The target is a CAP domain-containing protein from Myxococcota, possibly a single domain of it.

Target sequence: MRSYALITAAALFSLSSTACGSDSDDGAESSGGAVSTSASALCVDLINKHRASIMLPPYQRWEDAEVCSSEQAEADAASGSPHGAFSQCGESAQNECPGWAGKPEEMIEGCLQMMWDEGPGEDFSKHGHFINMSSTEYTMAACGFFETDDGQVWSIQNFK

The binder is an antibody Fv that starts as: VH: EVQLVESGGGLVKPGGSLRLSCAASGFTFSKAYMHWVRQTPEKRLEWVATIDGKGSYTYFPDSVKGRFTISRDNAKNSLYLQMNSLRAEDTAVYYCARGGRIYGVVLPGLFAVWGQGTTVTVSS VL: DIVMTQTPLSLSVTPGQPASISCKSSQRLDESRPMVMLNWYLQKPGQSPQLLIYYASNRASGVPDRFSGSGSGTDFTLKISRVEAEDVGVYYCMQALDNTITFGGGTKVEIK

Predicted complex (target, then binder):
């Protein structure tokens, strides 16, 4: 995995804790891509594949929030600040793939795997992505995507 | 203190039915995955059923799927196993078990707390 | 079903000496996952099973540090660095991958 982009997670009951350092040396932008509904469906399916592997019930796809989630990814890409637009789509928690190479359908599998690889643990800064993906408190997930002009993808996964 | 107490075991003829109960205390029952695990006379352990905290999702091995039903009553902190079409190979001690909770994270595939067991004998 | 094979079937140990129990699975328990879906339980005489090790190498709460688990792929080991009288019982490995759960056949540990 050659992505220098980090993964970042946030939850409403702990909003103050997890600013992931953004890579601010990417200066290129212009006309980026917005939403891919096939990638949004794949993203939820991949999350649910991980959940099923440890006997967790599937999240329901939260289609109503997918456009909002993609707008969050666009805003965060523009600002260079992951979770900058957090809580604006009605989510209780959020994971983010900031600035990954590849197409949405290609990068999301690797990004979600890196999040899942955190495994269980109490330190939210180290395990927060896994905690959000493996939660029994949330029932729905929405994935959004934004492609930058230089071929990077920002992706948001919102949970409620 | 977490406690799980099974009841409802007994002698039943092949083809018969039996309902087991498990009374739970000492934890937030409605947020815990609950399981039934059995131990055969040969001392083999066999997973039998799993149910999530809300009771919306259930899981079974092929050996009992379609014959056994797991349910819960969260208002009574009680777990149930309805066993139908019983066979001789269903003879076992049946344990109720709670799923894992590690660092506050629910990990369903761990049997973190076990009850004392209740004996089911399927015999002519 | 994933078949779990334990060896030895029984083990007689002098107090204070080490013990080692092997568990082999018919499929990898770690290939596509960050977690190793292999757990160990101890059933002491006259008691219900209790969780000992989870995810191959993590001790459950209250388990003494003389117990350790290791392994990857299909080959797993439980070690007791110095066996004590309270460690007598039957040890079971268990896999919990992909909505299936199967146990090994057990290893009886006795003091001689």
């Amino acid at each position: 995995m050659r992505s220098y982009a980090l993964i970042t997670a946030a939850a409403l009951f702990s909003l103050s804790s997890t600013a992931c350092g953004s890579d601010s040396d990417d200066g290129a932008e212009s006309s980026g891509g917005a939403v891919s509904t096939s990638a949004s469906a794949l993203c939820v399916d991949l999350i649910n594949k991980h959940r099923a592997s440890i006997m967790l019930p599937p999240y329901q796809r939260w289609e109503d929030a997918e456009v909002c989630s993609s707008e969050q990814a666009e805003a965060d890409a523009a600002s260079g600040s992951p979770h900058g637009a957090f809580s604006q789509c009605g989510e209780s928690a959020q994971n983010e793939c900031p600035g990954w190479a590849g197409k949405p359908e290609e990068m999301i599998e690797g990004c979600l795997q890196m999040m899942w690889d955190e495994g269980p643990g109490e330190d939210f800064s180290k395990h927060g992505h896994f905690i959000n993906m493996s939660s029994t408190e949330y029932t729905m997930a929405a994935c959004g995507f934004f492609e930058t002009d230089d071929g990077q993808v920002w992706s948001i996964q919102n949970f409620k | 203190e977490v406690q799980l107490v099974e009841s409802g075991g007994g002698l039943v003829k092949p083809g018969g039915s039996l309902r087991l109960s498990c009374a739970a205390s000492g934890f937030t029952f409605s947020k815990a995955y609950m399981h039934w695990v059995r131990q055969t006379p040969e001392k083999r352990l066999e997973w039998v059923a799993t149910i999530d905290g809300k009771g919306s999702y259930t899981y079974f091995p092929d050996s009992v799927k379609g014959r056994f039903t797991i349910s819960r009553d969260n208002a009574k902190n009680s777990l149930y196993l309805q066993m139908n079409s019983l066979r001789a190979e269903d003879t076992a001690v049946y344990y109720c078990a709670r799923g894992g909770r590690i660092y506050g994270v629910v990990l369903p595939g761990l049997f973190a707390v076990w009850g004392q067991g209740t004996t089911v004998t399927v015999s002519s | 079903d994933i078949v779990m094979t334990q060896t030895p079937l029984s083990l007689s140990v002098t107090p204070g000496q080490p013990a080692s129990i092997s568990c082999k699975s018919s499929q990898r328990l770690d290939e596509s996952r960050p977690m190793v879906m292999l757990n160990w339980y101890l059933q002491k005489p006259g008691q219900s099973p209790q969780l000992l090790i989870y995810y191959a190498s993590n001790r459950a709460s209250g388990v003494p540090d003389r117990f350790s688990g290791s392994g990857s792929g299909t080959d797993f080991t439980l070690k007791i660095s110095r066996v004590e009288a309270e460690d007598v019982g039957v040890y079971y490995c268990m896999q919990a991958l992909d909505n299936t759960i199967t146990f090994g056949g057990g290893t009886k540990v006795e003091i001689k």

The site spans helix and loop in two stretches, A52 to P58 and W116 to E122, and also takes in F130, S134 and T136. Target residues have no prefix, while binder residues carry H: (heavy) or L: (light) and are numbered sequentially along each chain. Every structure and every shift in binding here is predicted, not measured.

Problem 1. L:M35, in CDR-L1, rests against W116, P120 and F130. Evaluate the effect of L:M35S on predicted affinity.

Solution. Predicted affinity decreases, so the starting design remains the current lead. Serine makes no stable contact, probably being too short and polar for this hydrophobic patch.

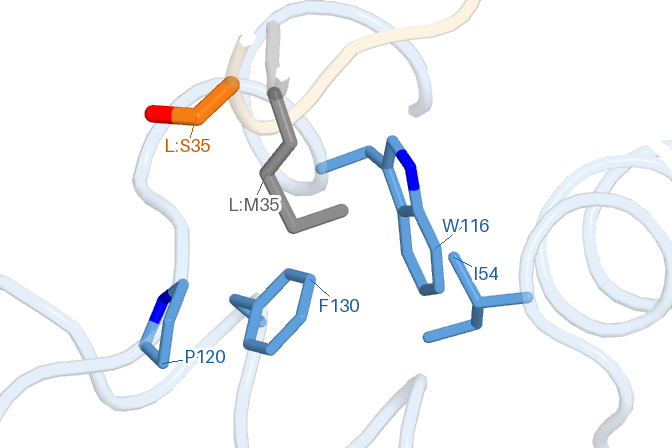
L:M35S beside W116, P120 and F130, with the old side chain gray, the new one orange and target residues blue. These views use one predicted model apiece and draw its polar contacts as dashes; some don't hold up in repeat predictions, and the text doesn't count them.

Problem 2. H:Y57 in CDR-H2 lies against P57 and P58, H:L107 in CDR-H3 meets P120, and L:L97 in CDR-L3 grazes S53. In which direction does H:Y57F+H:L107W+L:L97V push modelled binding?

Solution. Downward, and the changes are dropped. Phenylalanine keeps both proline contacts, tryptophan settles on I54 and F130, and valine loses S53. The backbone hydrogen bond between L:D98 and S53 also disappears, which may contribute, though no single change can be blamed.

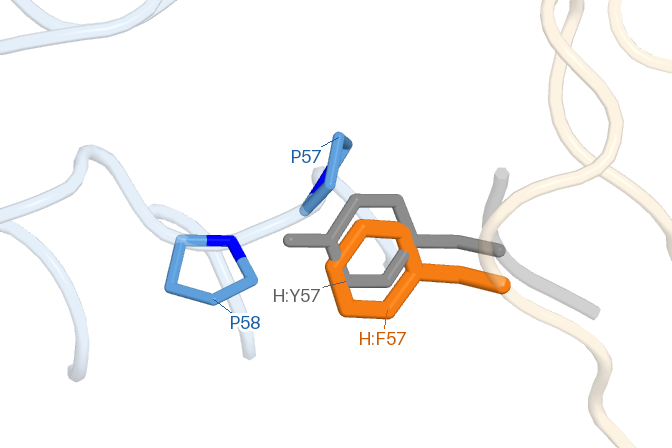
H:Y57F with target residues P57 and P58.

Problem 3. H:P108 in CDR-H3 sits against M55 and L56, while L:A96 in CDR-L3 brushes S53. What happens to predicted affinity when H:P108T+L:A96Q is introduced?

Solution. It falls, and the current lead stands. Threonine keeps M55 and hydrogen-bonds to the I54 backbone, while glutamine skims S53, I54 and M55. The new bond perhaps fails to repay the loss of both the L56 contact and the bond from L:D98 to S53.

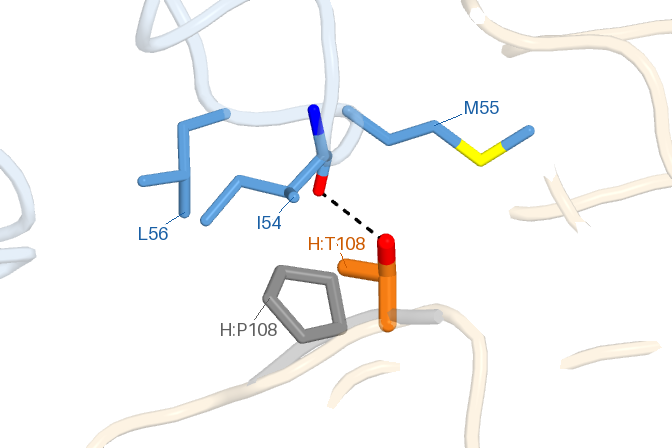
H:P108T with target residues I54, M55 and L56.

Problem 4. H:V106 in CDR-H3 contacts T136, and L:P34 in CDR-L1 leans on W116 and D117. Would swapping the current lead for the H:V106P+L:P34S variant improve our hit?

Solution. Yes, a predicted improvement, and both changes carry forward. H:P106 reaches L56 as well as T136, and L:S34 hydrogen-bonds to the backbone of D117 and G119. Nearby, H:Y33 gains packing against M55, H:Y103 adds P120, and H:P108 trades L56 for I54. Serine offers hydrogen-bond donors that proline lacks, and the new proline may stiffen CDR-H3; either could explain the gain.

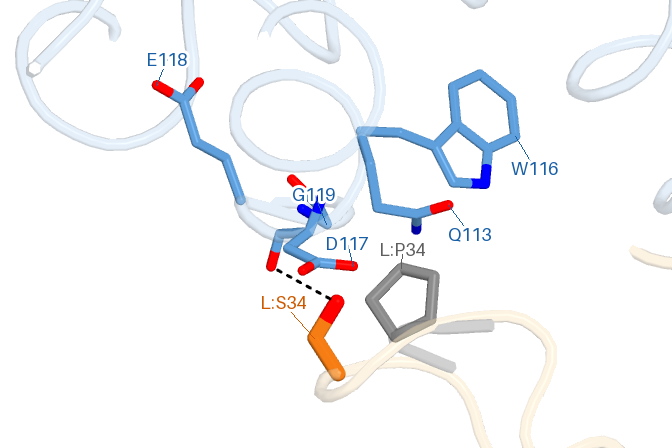
L:P34S with target residues W116, D117 and G119.

Problem 5. H:Y59 in CDR-H2 presses against M55 and hydrogen-bonds to its backbone. Evaluate the effect of H:Y59Q on computed affinity.

Solution. Computed affinity decreases sharply, so tyrosine stays. Glutamine finds no lasting contact, H:Y33 loses its packing against M55, and H:P106 loses L56. The ring probably both covers the methionine and positions the hydroxyl, a double role that a flexible amide cannot fill.

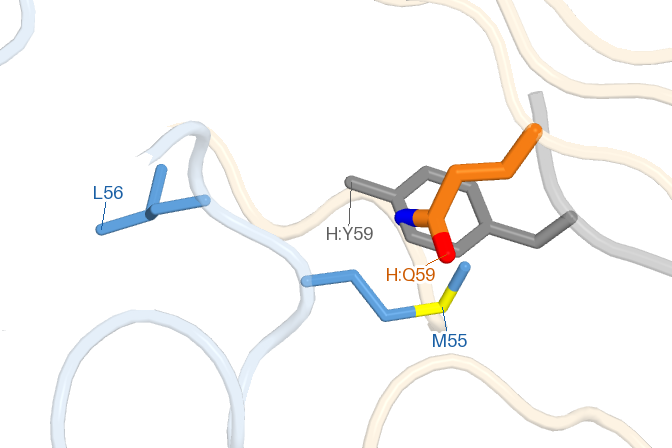
H:Y59Q with target residues M55 and L56.

Problem 6. H:Y33 in CDR-H1 touches M55 and bonds to its backbone, H:P108 contacts I54 and M55, and L:N99 in CDR-L3 also meets M55. In which direction does H:Y33V+H:P108I+L:N99L push predicted binding?

Solution. Steeply downward, and nothing is kept. The variant cannot be placed reliably on the target, so its contacts are unknown. Disturbing several neighbours of M55 at once is a plausible cause.

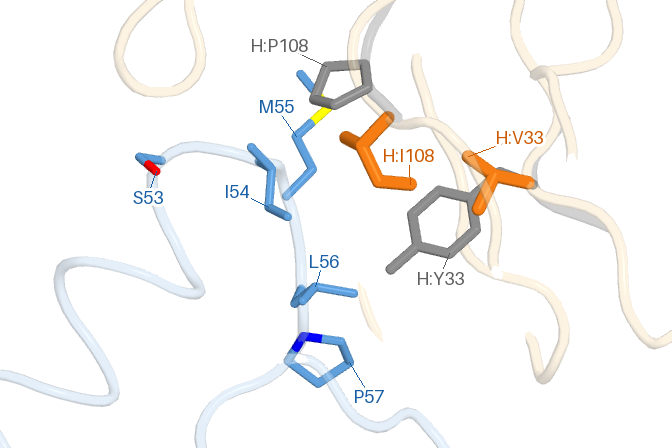
H:P108I and H:Y33V laid onto the earlier design's pose, near I54, M55 and L56.

Problem 7. L:S32 in CDR-L1 lightly touches W116 and D117. What happens to modelled affinity when L:S32N is introduced?

Solution. It rises, and this variant becomes the current lead. Asparagine touches the same residues just as lightly, so the contacts do not explain the gain.

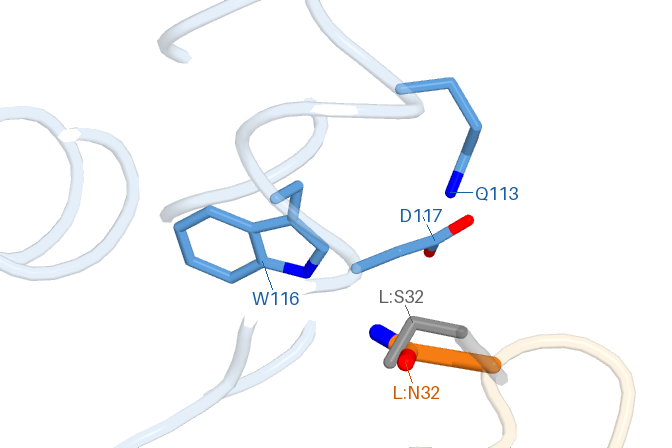
L:S32N with target residues Q113, W116 and D117.

Problem 8. H:Y33 bonds to the M55 backbone, H:L107 now rests on I54, and L:S34 bonds to the D117 backbone. Would swapping the current lead for H:Y33R+H:L107V+L:S34D improve our hit?

Solution. No, a large predicted setback, and the changes are discarded. No trustworthy pose emerges. Arginine may suit hydrophobic M55 poorly, and aspartate may be repelled by D117 and E118, but this trial cannot separate the changes.

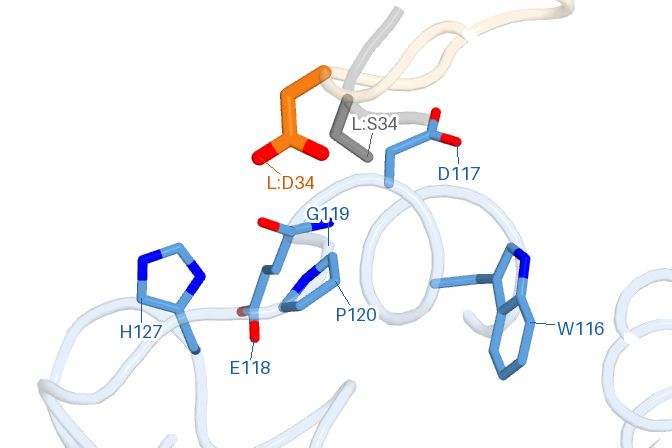
L:S34D laid onto the earlier design's pose, near D117, E118 and G119.

Problem 9. With L:N32 and L:S34 now in its loop, L:M35 still lies against W116, P120 and F130. Evaluate the effect of L:M35S on predicted affinity in this setting.

Solution. Predicted affinity decreases greatly, and methionine is retained. Serine only grazes G119 and P120, and although L:M37 picks up I54, H:P106 loses L56. As in the first trial, uncovering the aromatic patch is the likely cost.

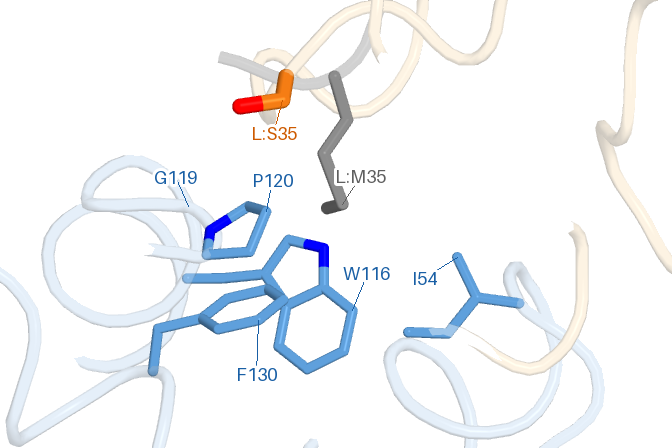
L:M35S with target residues W116, G119, P120 and F130.

Problem 10. H:Y103 in CDR-H3 lies along P120, G121 and E122, H:L107 contacts I54, and L:S34 bonds to the D117 backbone. In which direction does H:Y103W+H:L107D+L:S34T push computed binding?

Solution. Far downward, leaving the current lead in place. The modelled complex is too uncertain to show contacts. A charge beside hydrophobic I54 is one suspect, though the bulkier tryptophan or branched threonine could also interfere.

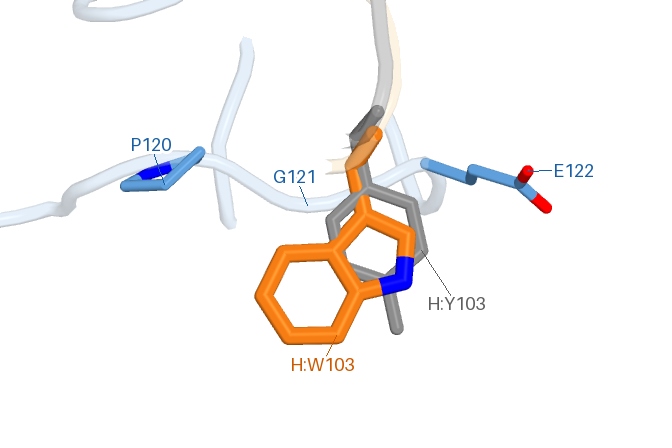
H:Y103W with target residues P120, G121 and E122.

Problem 11. H:G53 in CDR-H2 has no stable contact, H:I102 in CDR-H3 brushes P120, and L:N99 touches M55 while bonding to the A52 backbone. What happens to predicted affinity with H:G53Q+H:I102L+L:N99G?

Solution. It rises, and all three changes join the current lead. Glutamine grazes T136, leucine settles against P120, and glycine forms a backbone-to-backbone hydrogen bond with S53. H:V105 also gains F130, and L:M37 gains I54. Leucine's shape may fit P120 better, and glycine may let its loop approach S53, but neither is tested alone.

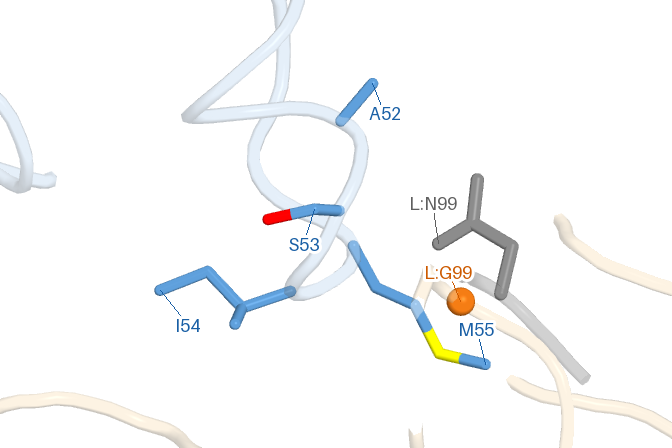
L:N99G with target residues A52, S53 and M55.

Problem 12. L:A96 now makes no consistent contact with the target. Would swapping the current lead for the L:A96L variant improve our hit?

Solution. No, a predicted setback, so alanine stays. Leucine reaches I54 and M55, but H:L107 loses its hold on I54. The larger side chain seems to displace a useful neighbour.

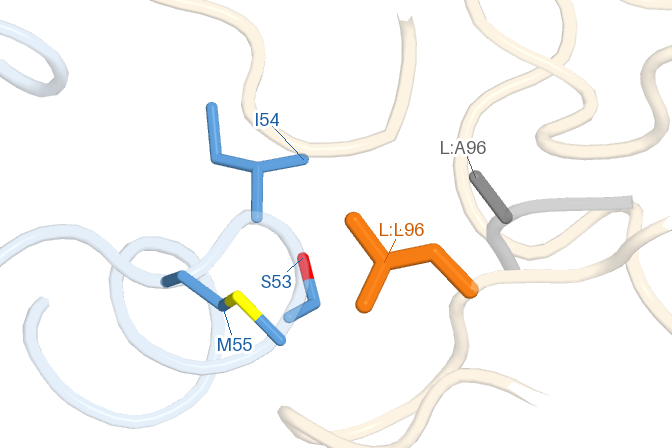
L:A96L with target residues S53, I54 and M55.

Problem 13. H:S56 in CDR-H2 has no lasting contact with the target. Evaluate the effect of H:S56D on modelled affinity.

Solution. There is no discernible effect, and the change is not adopted. Aspartate also stays clear of the target, which probably explains why its charge matters little.

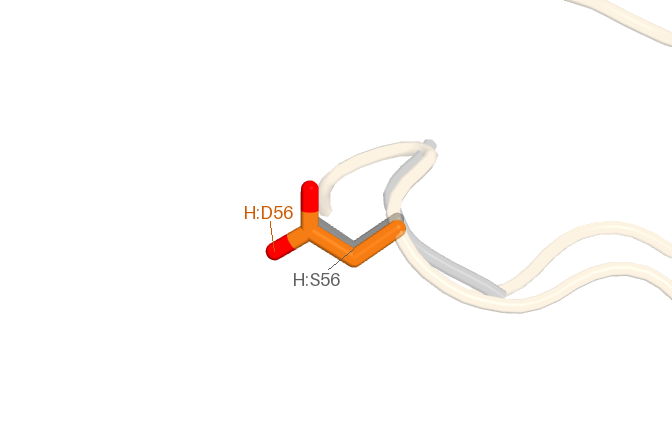
H:S56D, with no target residue close enough to draw.

Problem 14. L:M35 covers W116, P120 and F130, while L:A96 has no stable partner on the target. In which direction does L:M35S+L:A96L push predicted binding?

Solution. Strongly downward, and neither change is kept. Serine leaves the patch, and leucine only skims S53, I54 and M55. L:Y55 gains P120, but H:L107 and L:M37 both lose I54. Each change is unfavorable alone, and lost hydrophobic packing again seems responsible.

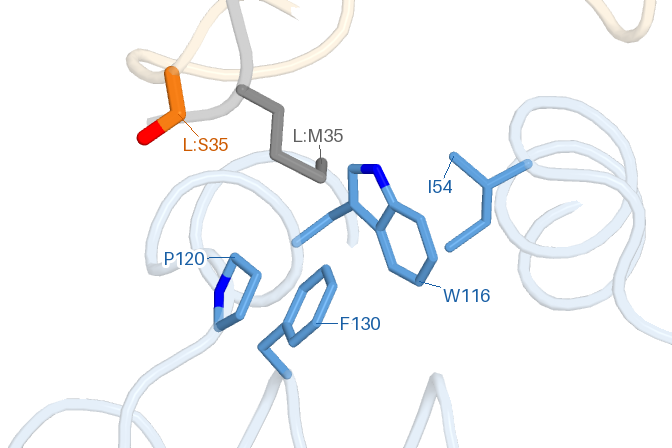
L:M35S with target residues I54, W116, P120 and F130.

Problem 15. In CDR-H2, H:T50 contacts M55 and H:D52 brushes P57, while L:S34 in CDR-L1 bonds to the D117 backbone. What happens to computed affinity with H:T50A+H:D52Q+L:S34N?

Solution. It holds about steady, so the current lead is unchanged. Alanine scarcely reaches M55, glutamine rests on P57, and asparagine bonds to the backbone of D117 and E118 while leaning on E118. Gains and losses may cancel.

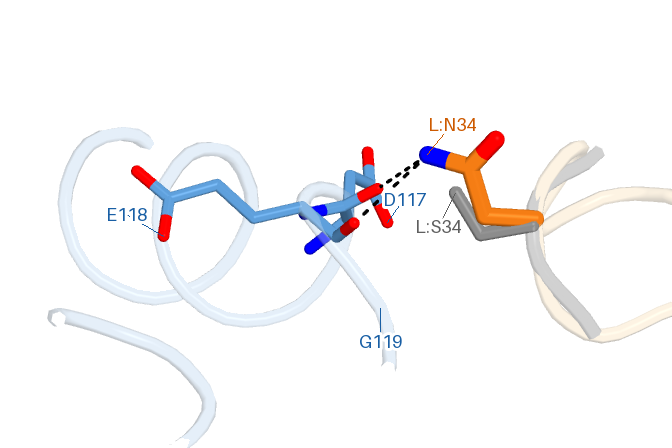
L:S34N with target residues D117, E118 and G119.

The best design overall comes from trial 11 and carries H:G53Q+H:I102L+H:V106P+L:S32N+L:P34S+L:N99G. It is predicted to bind far better than the start, with a confidently modelled interface.

Final sequence: VH: EVQLVESGGGLVKPGGSLRLSCAASGFTFSKAYMHWVRQTPEKRLEWVATIDQKGSYTYFPDSVKGRFTISRDNAKNSLYLQMNSLRAEDTAVYYCARGGRLYGVPLPGLFAVWGQGTTVTVSS VL: DIVMTQTPLSLSVTPGQPASISCKSSQRLDENRSMVMLNWYLQKPGQSPQLLIYYASNRASGVPDRFSGSGSGTDFTLKISRVEAEDVGVYYCMQALDGTITFGGGTKVEIK

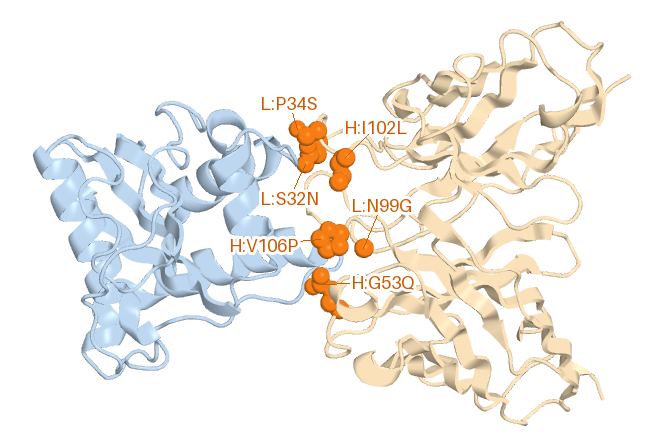
The whole final complex, with the target pale blue, the binder pale orange and side chains that differ from the start as orange spheres.

The predictions favor a binder that surrounds M55 with aromatic and nonpolar groups while bonding to the target's backbone. Tyrosines H:Y33 and H:Y59 do both, with the evidence clearest for H:Y59, and H:W47, H:T50, H:P108 and L:I101 complete the enclosure. A second anchor is the long hydrophobic side chain of L:M35 across W116, P120 and F130.

Around these anchors, the favored design puts nonpolar side chains on I54 (H:L107 and L:M37), P120 (H:L102), F130 (H:V105) and L56 (H:P106), and lays the rings of H:Y57 and H:Y103 along proline-containing loops. Small residues, L:S34 and L:G99, bond to the backbone of D117 and S53, though each arrives alongside other changes. L:N32 is favored for reasons the contacts leave open.

The predictions argue against trading either L:M35 or H:Y59 for a smaller polar residue, and against adding bulk at L:A96. Combinations that replace H:Y33, H:L107 or H:P108 also fare poorly, although the blame there is uncertain. Judge each new contact together with what its neighbours lose.